# Fitting a nanobody to a DUF2958 domain

How can a few loops cover an oily patch while also satisfying the charges around it? That is the problem on this DUF2958 domain-containing protein from Brucella anthropi, where aromatic and aliphatic side chains lie beside glutamates. All structures and outcomes here are computed predictions, not laboratory measurements.

Target: MLLTPQQRLKLAENNRNCEADHPPVVKLFVPNTKAMWLLKDMLPDGDMCFGLCDLGLGEPELGYVSLKELEQLLIFNLWRVERDDSFQTDLPLSKWTAAARIAGSIIDPE

Starting nanobody: QVQLQESGGGLVQAGGSLRLSCAASGTDIRYYRMGWYRQAPGKEREFVATINREGSTNYADSVKGRFTISRDNAKNTVYLQMNSLKPEDTAVYYCAVERRGLPGGDYWGQGTQVTVSS

Predicted starting complex, target first:
Amino acid sequence: MLLTPQQRLKLAENNRNCEADHPPVVKLFVPNTKAMWLLKDMLPDGDMCFGLCDLGLGEPELGYVSLKELEQLLIFNLWRVERDDSFQTDLPLSKWTAAARIAGSIIDPE
Amino acid sequence: QVQLQESGGGLVQAGGSLRLSCAASGTDIRYYRMGWYRQAPGKEREFVATINREGSTNYADSVKGRFTISRDNAKNTVYLQMNSLKPEDTAVYYCAVERRGLPGGDYWGQGTQVTVSS
């Protein structure tokens, strides 16, 4: 499972007030690539998450992504999406997004 | 499986109108940007119109004022209203869903033929 039970609960809780600028709850990535997702909230279906998506192509963007599809993703027939268990932030998603747009990739906004 | 099915093409006289539909299955279009593209024989596929998930639209210069893209998220369908058709609009028209949160997330329909006679 890509998400812990605690992360799922937090993502769902954030969706109850989805207009608020919550910090991202979880960072997902593909090893040996620049692909990364910072997820803020999750729809009631338990699958569609909203967050900052960076496919490593220079265009990080806010959008929706399916957890089921991320779980099925296989890059170069070798690499799967993994969770960064050390990721924690109190910075709102908007700060992450602004820094990413300037840099062309997701970076820690400082 | 994501599938897009275009319909509503056909033969029409210049000056006429057609409405194309694109029904999606296997994905919920409300989360994504949708687009129409076209390809005439012997030419490269070209952009016609897009509509983002919030409803903002963009058009190729050659169709501005004549074509209108719209979406009905409840029916999981996108439309292209084509008015004041010209022979140069003759092409196969393709619907696309752009799912930018995933590598290889974009899908295309099989296309519907539009033929405008003079």

Numbering runs sequentially along each chain, not by an antibody scheme. Each candidate carries swaps in the binder and is compared with the template, the best design so far.

## Candidate 1

Q: Tyr32 in CDR1 grazes target Met48 and Tyr64; Leu102 in CDR3 rests on target Val65, Glu69 and Leu70. Are glutamate in place of Tyr32 and methionine in place of Leu102 expected to increase affinity?

A: No; a large decrease is expected. No reliable pose emerges, and neither swap can be singled out.

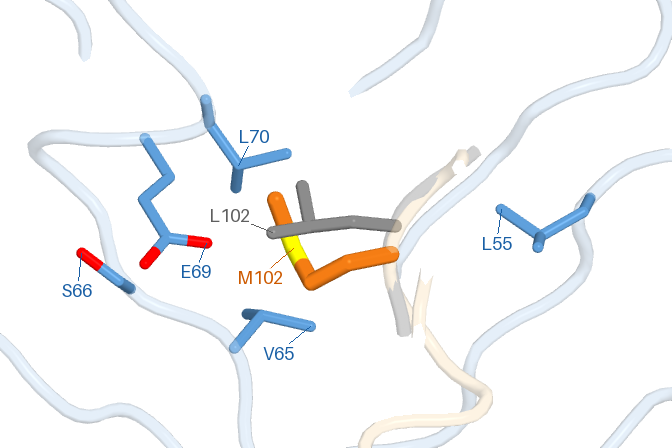
Methionine in place of Leu102 near target Val65, Glu69 and Leu70, with the old side chain gray, the new orange and target residues blue. These views use one predicted model apiece and draw its polar contacts as dashes; the text follows the consensus of the predictions, so the two can differ.

## Candidate 2

Q: In CDR3, Arg100 forms a salt bridge with target Glu61, and Gly101's backbone hydrogen-bonds to target Trp37. Would methionine in place of Arg100, with tyrosine in place of Gly101, bind weaker or stronger?

A: Weaker, the prediction says. The pose is uncertain; lost charge or added bulk could be responsible.

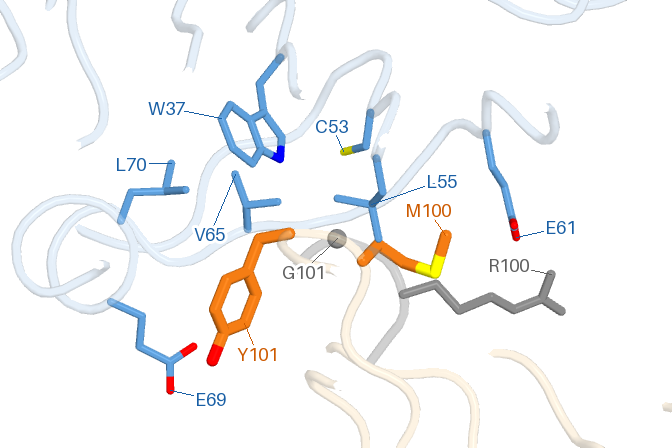
Methionine at 100 and tyrosine at 101, near target Trp37 and Glu61.

## Candidate 3

Q: Tyr31 in CDR1 lies against target Leu43, Met48 and Tyr64. Does phenylalanine in its place, with isoleucine for Arg100 (paired with target Glu61) and lysine for Leu102, make the binder stickier?

A: No, it is predicted to be far less sticky, with no dependable pose. Removing a salt bridge and putting charge on an oily patch are both plausible costs.

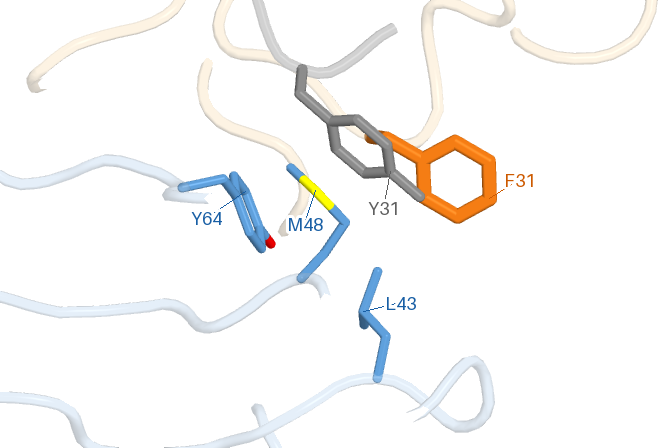
Phenylalanine in place of Tyr31, near target Leu43, Met48 and Tyr64.

## Candidate 4

Q: Does serine in place of Tyr32, which only brushes target Met48 and Tyr64, tighten or loosen binding?

A: It loosens predicted binding greatly, leaving the pose unresolved. Such light contacts do not explain this; the ring may support the binder's own loops.

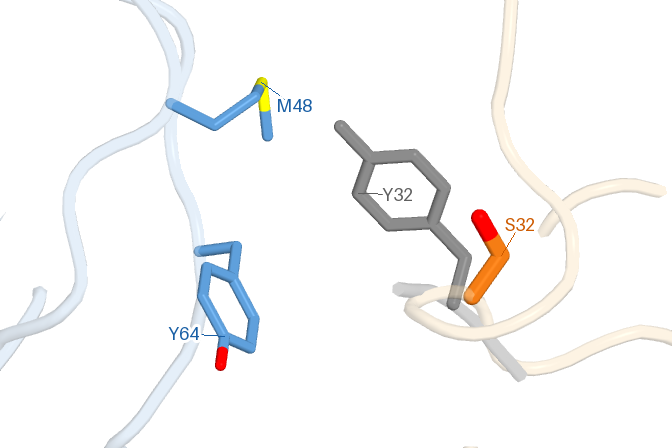
Serine in place of Tyr32, overlaid on the template's pose near target Met48 and Tyr64.

## Candidate 5

Q: Arg99 in CDR3 pairs with target Glu69. Is histidine in its place, with proline in place of the lightly touching Tyr32, expected to increase affinity?

A: No; a decrease is expected, and the placement is unreliable. Losing Tyr32 is again a suspect, though not isolated here.

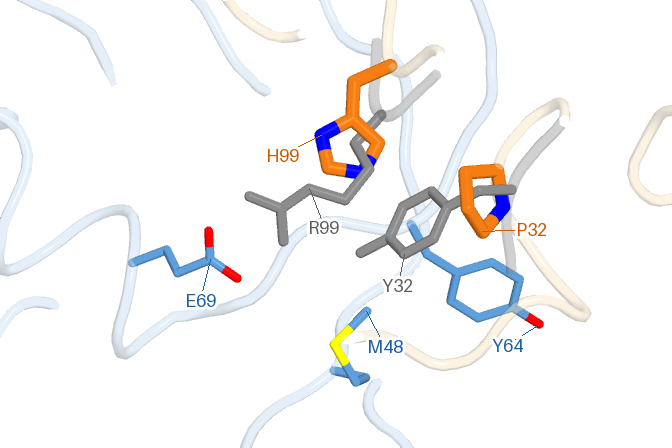
Histidine at 99 and proline at 32, overlaid on the template's pose near target Met48, Tyr64 and Glu69.

## Candidate 6

Q: Arg53 in CDR2 skims target Phe50 and Leu62 through Tyr64, Arg99 pairs with target Glu69, and Pro103 in CDR3 touches target Leu55, Leu73 and Ile75. Would leucine in place of Arg53, asparagine in place of Arg99 and tryptophan in place of Pro103 bind weaker or stronger?

A: Stronger, by prediction, and this becomes the template. Leu53 settles on target Gly63 and Tyr64, while Asn99 makes little contact. Trp103 meets target Ala35, Trp37, Leu55 and Leu73, and hydrogen-bonds to Leu55's backbone.

Elsewhere, binder Arg33 and Arg100 now pair with target Glu59, and binder Glu54 with target Arg101, though it also nears target Glu61. Better hydrophobic coverage and new charge pairs may outweigh the lost bridges to Glu61 and Glu69.

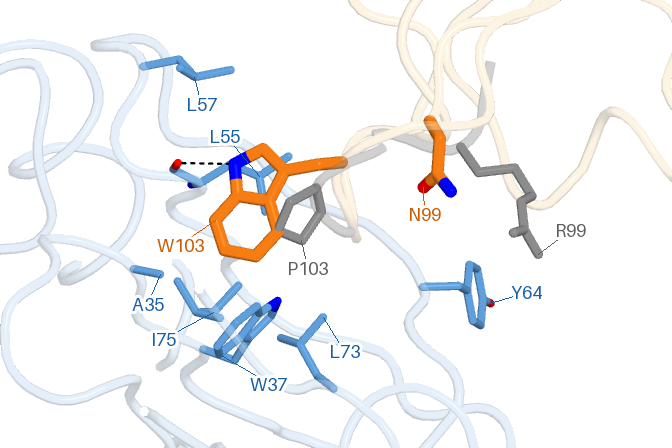
Tryptophan at 103 and asparagine at 99, near target Trp37, Leu55, Tyr64 and Leu73.

## Candidate 7

Q: Does glutamine in place of Gly101, whose backbone bonds to target Trp37, make the binder stickier?

A: No, less sticky in the model. Glutamine keeps that bond, touches target Cys53 and Gly63 through Val65, and bonds to target Glu61's backbone. Yet binder Arg33 and Glu54 lose their salt bridges, suggesting that a side chain here shifts the binder.

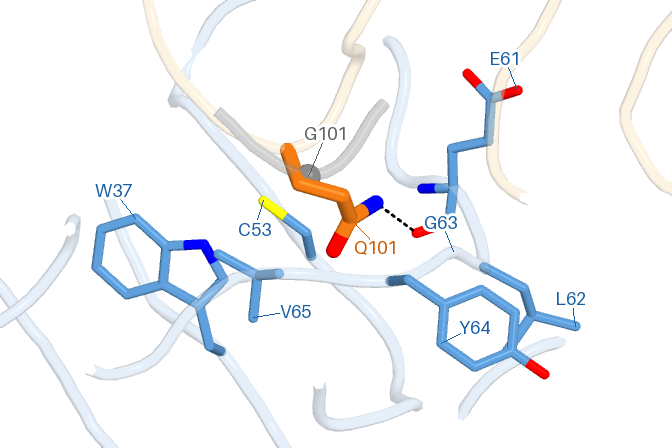
Glutamine in place of Gly101, near target Trp37, Cys53 and Glu61 through Val65.

## Candidate 8

Q: Glu54 in CDR2 pairs with target Arg101, Arg100 with target Glu59, and Gly101 bonds to target Trp37. Do histidine in place of Glu54, lysine in place of Arg100 and isoleucine in place of Gly101 tighten or loosen binding?

A: Predicted binding is much looser, without a trustworthy pose. Disturbed charge pairs and crowding at binder position 101 could each contribute.

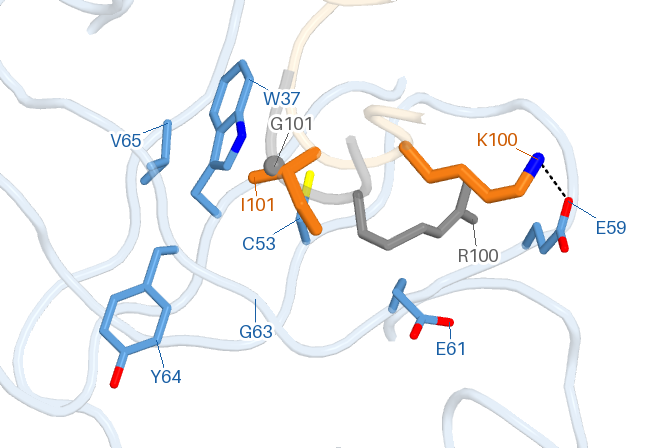
Isoleucine at 101 and lysine at 100, near target Trp37, Glu59 and Glu61.

## Candidate 9

Q: Arg33 in CDR1 pairs with target Glu59, and Leu102 now leans on target Glu69. Are serine in place of Arg33 and phenylalanine in place of Leu102 expected to increase affinity?

A: No; a large decrease is expected, with no settled pose. Serine cannot form the salt bridge, but its share of the loss is unknown.

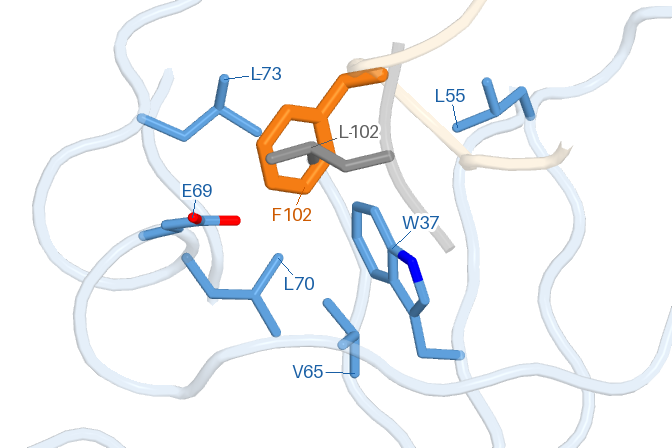
Phenylalanine in place of Leu102, near target Val65, Glu69 and Leu70.

## Candidate 10

Q: Leu53 covers target Gly63 and Tyr64, Glu54 pairs with target Arg101, and Asn99 grazes target Leu55 and Tyr64. Would arginine in place of both Leu53 and Asn99, with aspartate in place of Glu54, bind weaker or stronger?

A: Much weaker, the model says. Arg99 regains target Glu69, and Arg53 contacts target Phe50 and Tyr64 but approaches the like-charged target Lys40. Asp54 finds no steady partner, and Arg33 loses target Glu59. The binder appears to shift away from its useful charge pairs.

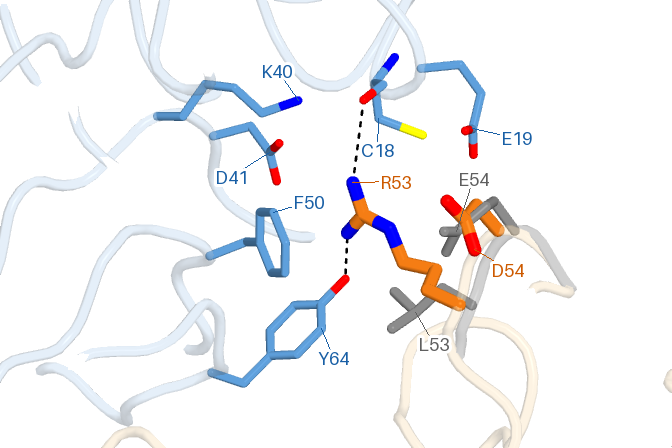
Arginine at 53 and aspartate at 54 near target Lys40, Phe50 and Tyr64, with the old binder overlaid on the new pose.

## Candidate 11

Q: Tyr31 touches target Leu43 and Tyr64, Leu53 covers target Gly63 and Tyr64, and Arg100 holds target Glu59. Do lysine in place of Tyr31, valine in place of Leu53 and aspartate in place of Arg100 make the binder stickier?

A: No, far less sticky as modelled, and the pose is doubtful. Aspartate facing target glutamates may be repelled, though the swaps are not separated.

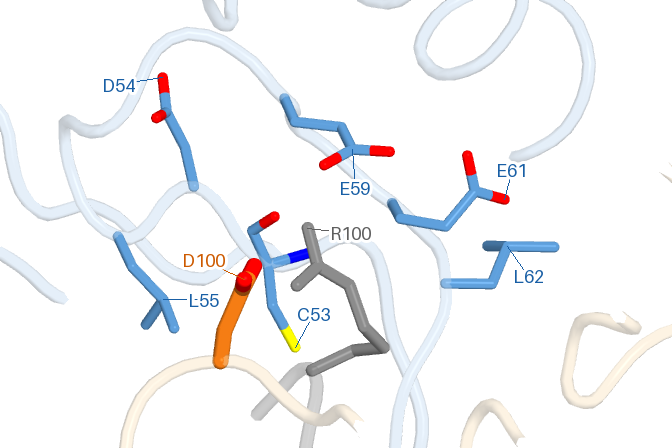
Aspartate in place of Arg100, overlaid on the template's pose near target Glu59 and Glu61.

## Candidate 12

Q: Tyr31 and Leu53 both lie against target Tyr64. Do leucine in place of Tyr31 and isoleucine in place of Leu53 tighten or loosen binding?

A: They tighten predicted binding, giving a new template. Leu31 keeps Tyr64 but releases target Leu43, while Ile53 adds target Phe50. Binder Glu54 also clears target Glu61. A snugger aliphatic fit may help, but neither swap alone can be credited.

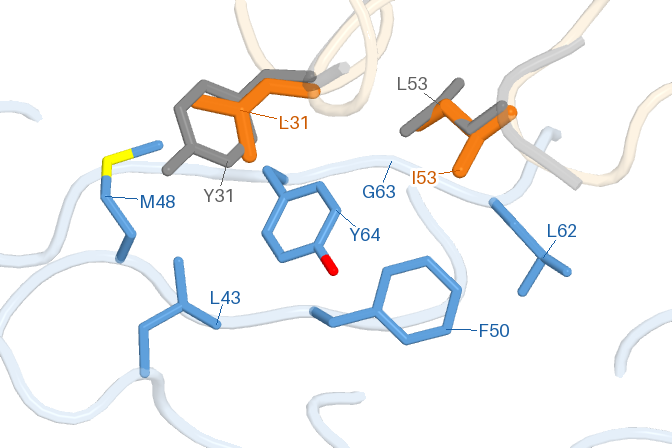
Leucine at 31 and isoleucine at 53, near target Phe50, Gly63 and Tyr64.

## Candidate 13

Q: Is asparagine in place of Arg33, a partner of target Glu59, expected to increase affinity?

A: No; a decrease is expected. Asn33 merely brushes target Glu61, which binder Glu54 approaches again. This acidic loop and strand seem to need the long, positive side chain.

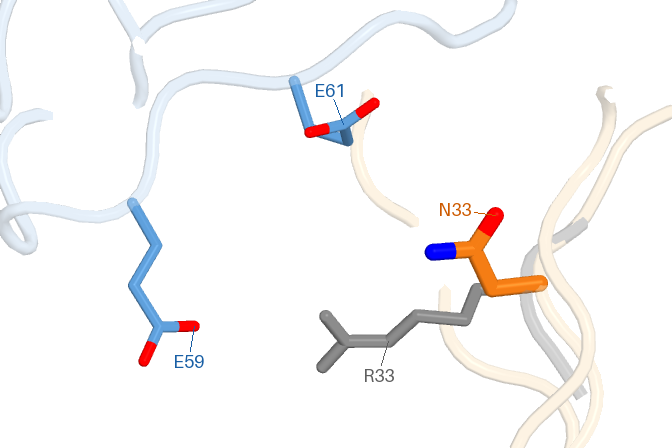
Asparagine in place of Arg33, near target Glu59 and Glu61.

## Candidate 14

Q: Trp103 lies among target Ala35, Trp37, Leu55, Leu73 and Ile75. Would proline in its place bind weaker or stronger?

A: Weaker, by prediction. Proline keeps only Leu55 and Leu73 and cannot donate the hydrogen bond to Leu55's backbone. Tryptophan's broad ring and its NH probably both matter.

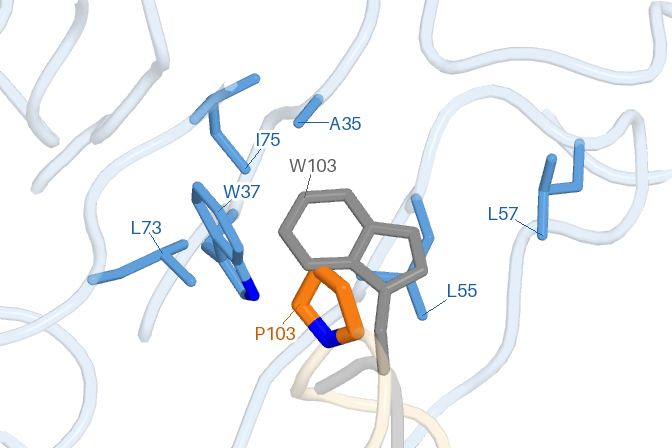
Proline in place of Trp103, near target Trp37, Leu55 and Leu73.

## Candidate 15

Q: Does arginine in place of Gly101, the backbone partner of target Trp37, make the binder stickier?

A: No, it is predicted to be far less sticky, with no credible pose. Every replacement tried here fares poorly, suggesting that the fit depends on glycine's smallness or flexibility.

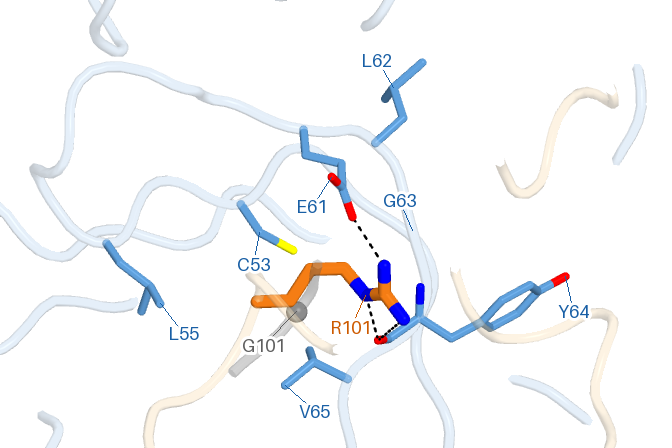
Arginine in place of binder Gly101, near target Cys53, Leu55 and Glu61 through Val65.

## Candidate 16

Q: Glu54 touches target Leu62 and pairs with target Arg101. Does aspartate in its place tighten or loosen binding?

A: Predicted binding is much tighter, and this becomes the template. Asp54 keeps both contacts despite nearing target Glu61. Binder Asn52 now meets Glu61, and binder Ser56 hydrogen-bonds to target Arg101. The shorter acid may draw CDR2 closer. Candidate 10 carries the same swap among different neighbours, so the benefit seems to depend on context.

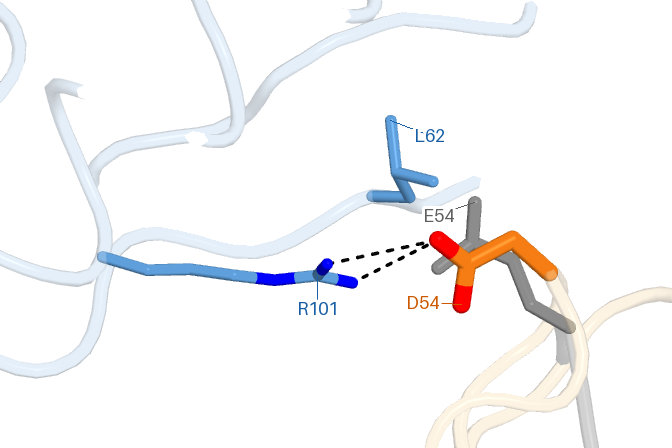
Aspartate in place of Glu54, near target Leu62 and Arg101.

## Candidate 17

Q: Is tyrosine in place of Leu102, which leans on target Glu69, expected to increase affinity?

A: No; essentially no change is expected, so the template stays. Tyrosine also reaches target Val65 and Leu70, but that extra contact brings no evident benefit.

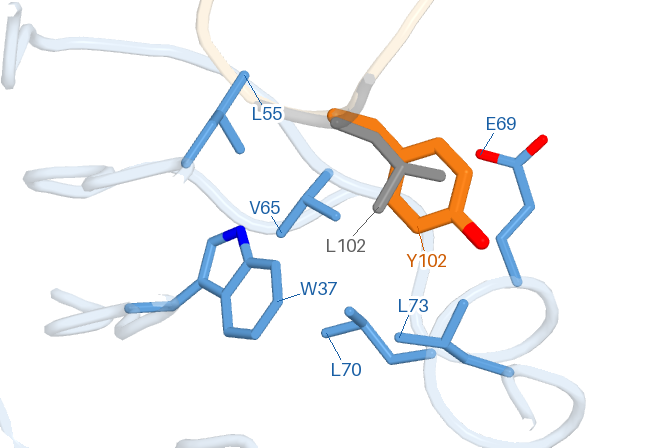
Tyrosine in place of Leu102, near target Val65, Glu69 and Leu70.

## What the predictions favor

Candidate 16 is the best overall, predicted to bind far better than the start, with a confidently modelled interface. Its changes are Leu31, Ile53, Asp54, Asn99 and Trp103.

Final nanobody: QVQLQESGGGLVQAGGSLRLSCAASGTDIRLYRMGWYRQAPGKEREFVATINIDGSTNYADSVKGRFTISRDNAKNTVYLQMNSLKPEDTAVYYCAVENRGLWGGDYWGQGTQVTVSS

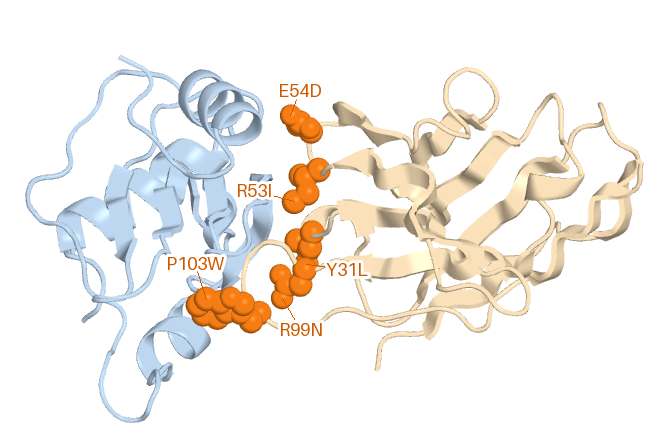
The final complex, with the target pale blue, the binder pale orange and side chains that differ from the start as orange spheres.

For the oily surface, the predictions favor tryptophan at binder position 103, covering target Ala35, Trp37 and Leu55 and bonding to Leu55's backbone. Aliphatic side chains at binder 31 and 53 suit target Tyr64, with isoleucine at 53 also reaching Phe50. Binder 102 accepts leucine or tyrosine.

For the charges, they favor arginines at binder 33 and 100 facing target Glu59, and a short acid at binder 54 facing target Arg101, flanked by binder Asn52 and Ser56 as hydrogen-bond partners. The case for Arg100 is less direct, since it is never swapped alone.

They argue against replacing binder Gly101, removing the ring of binder Tyr32, or gaining contacts at the expense of these charge pairs.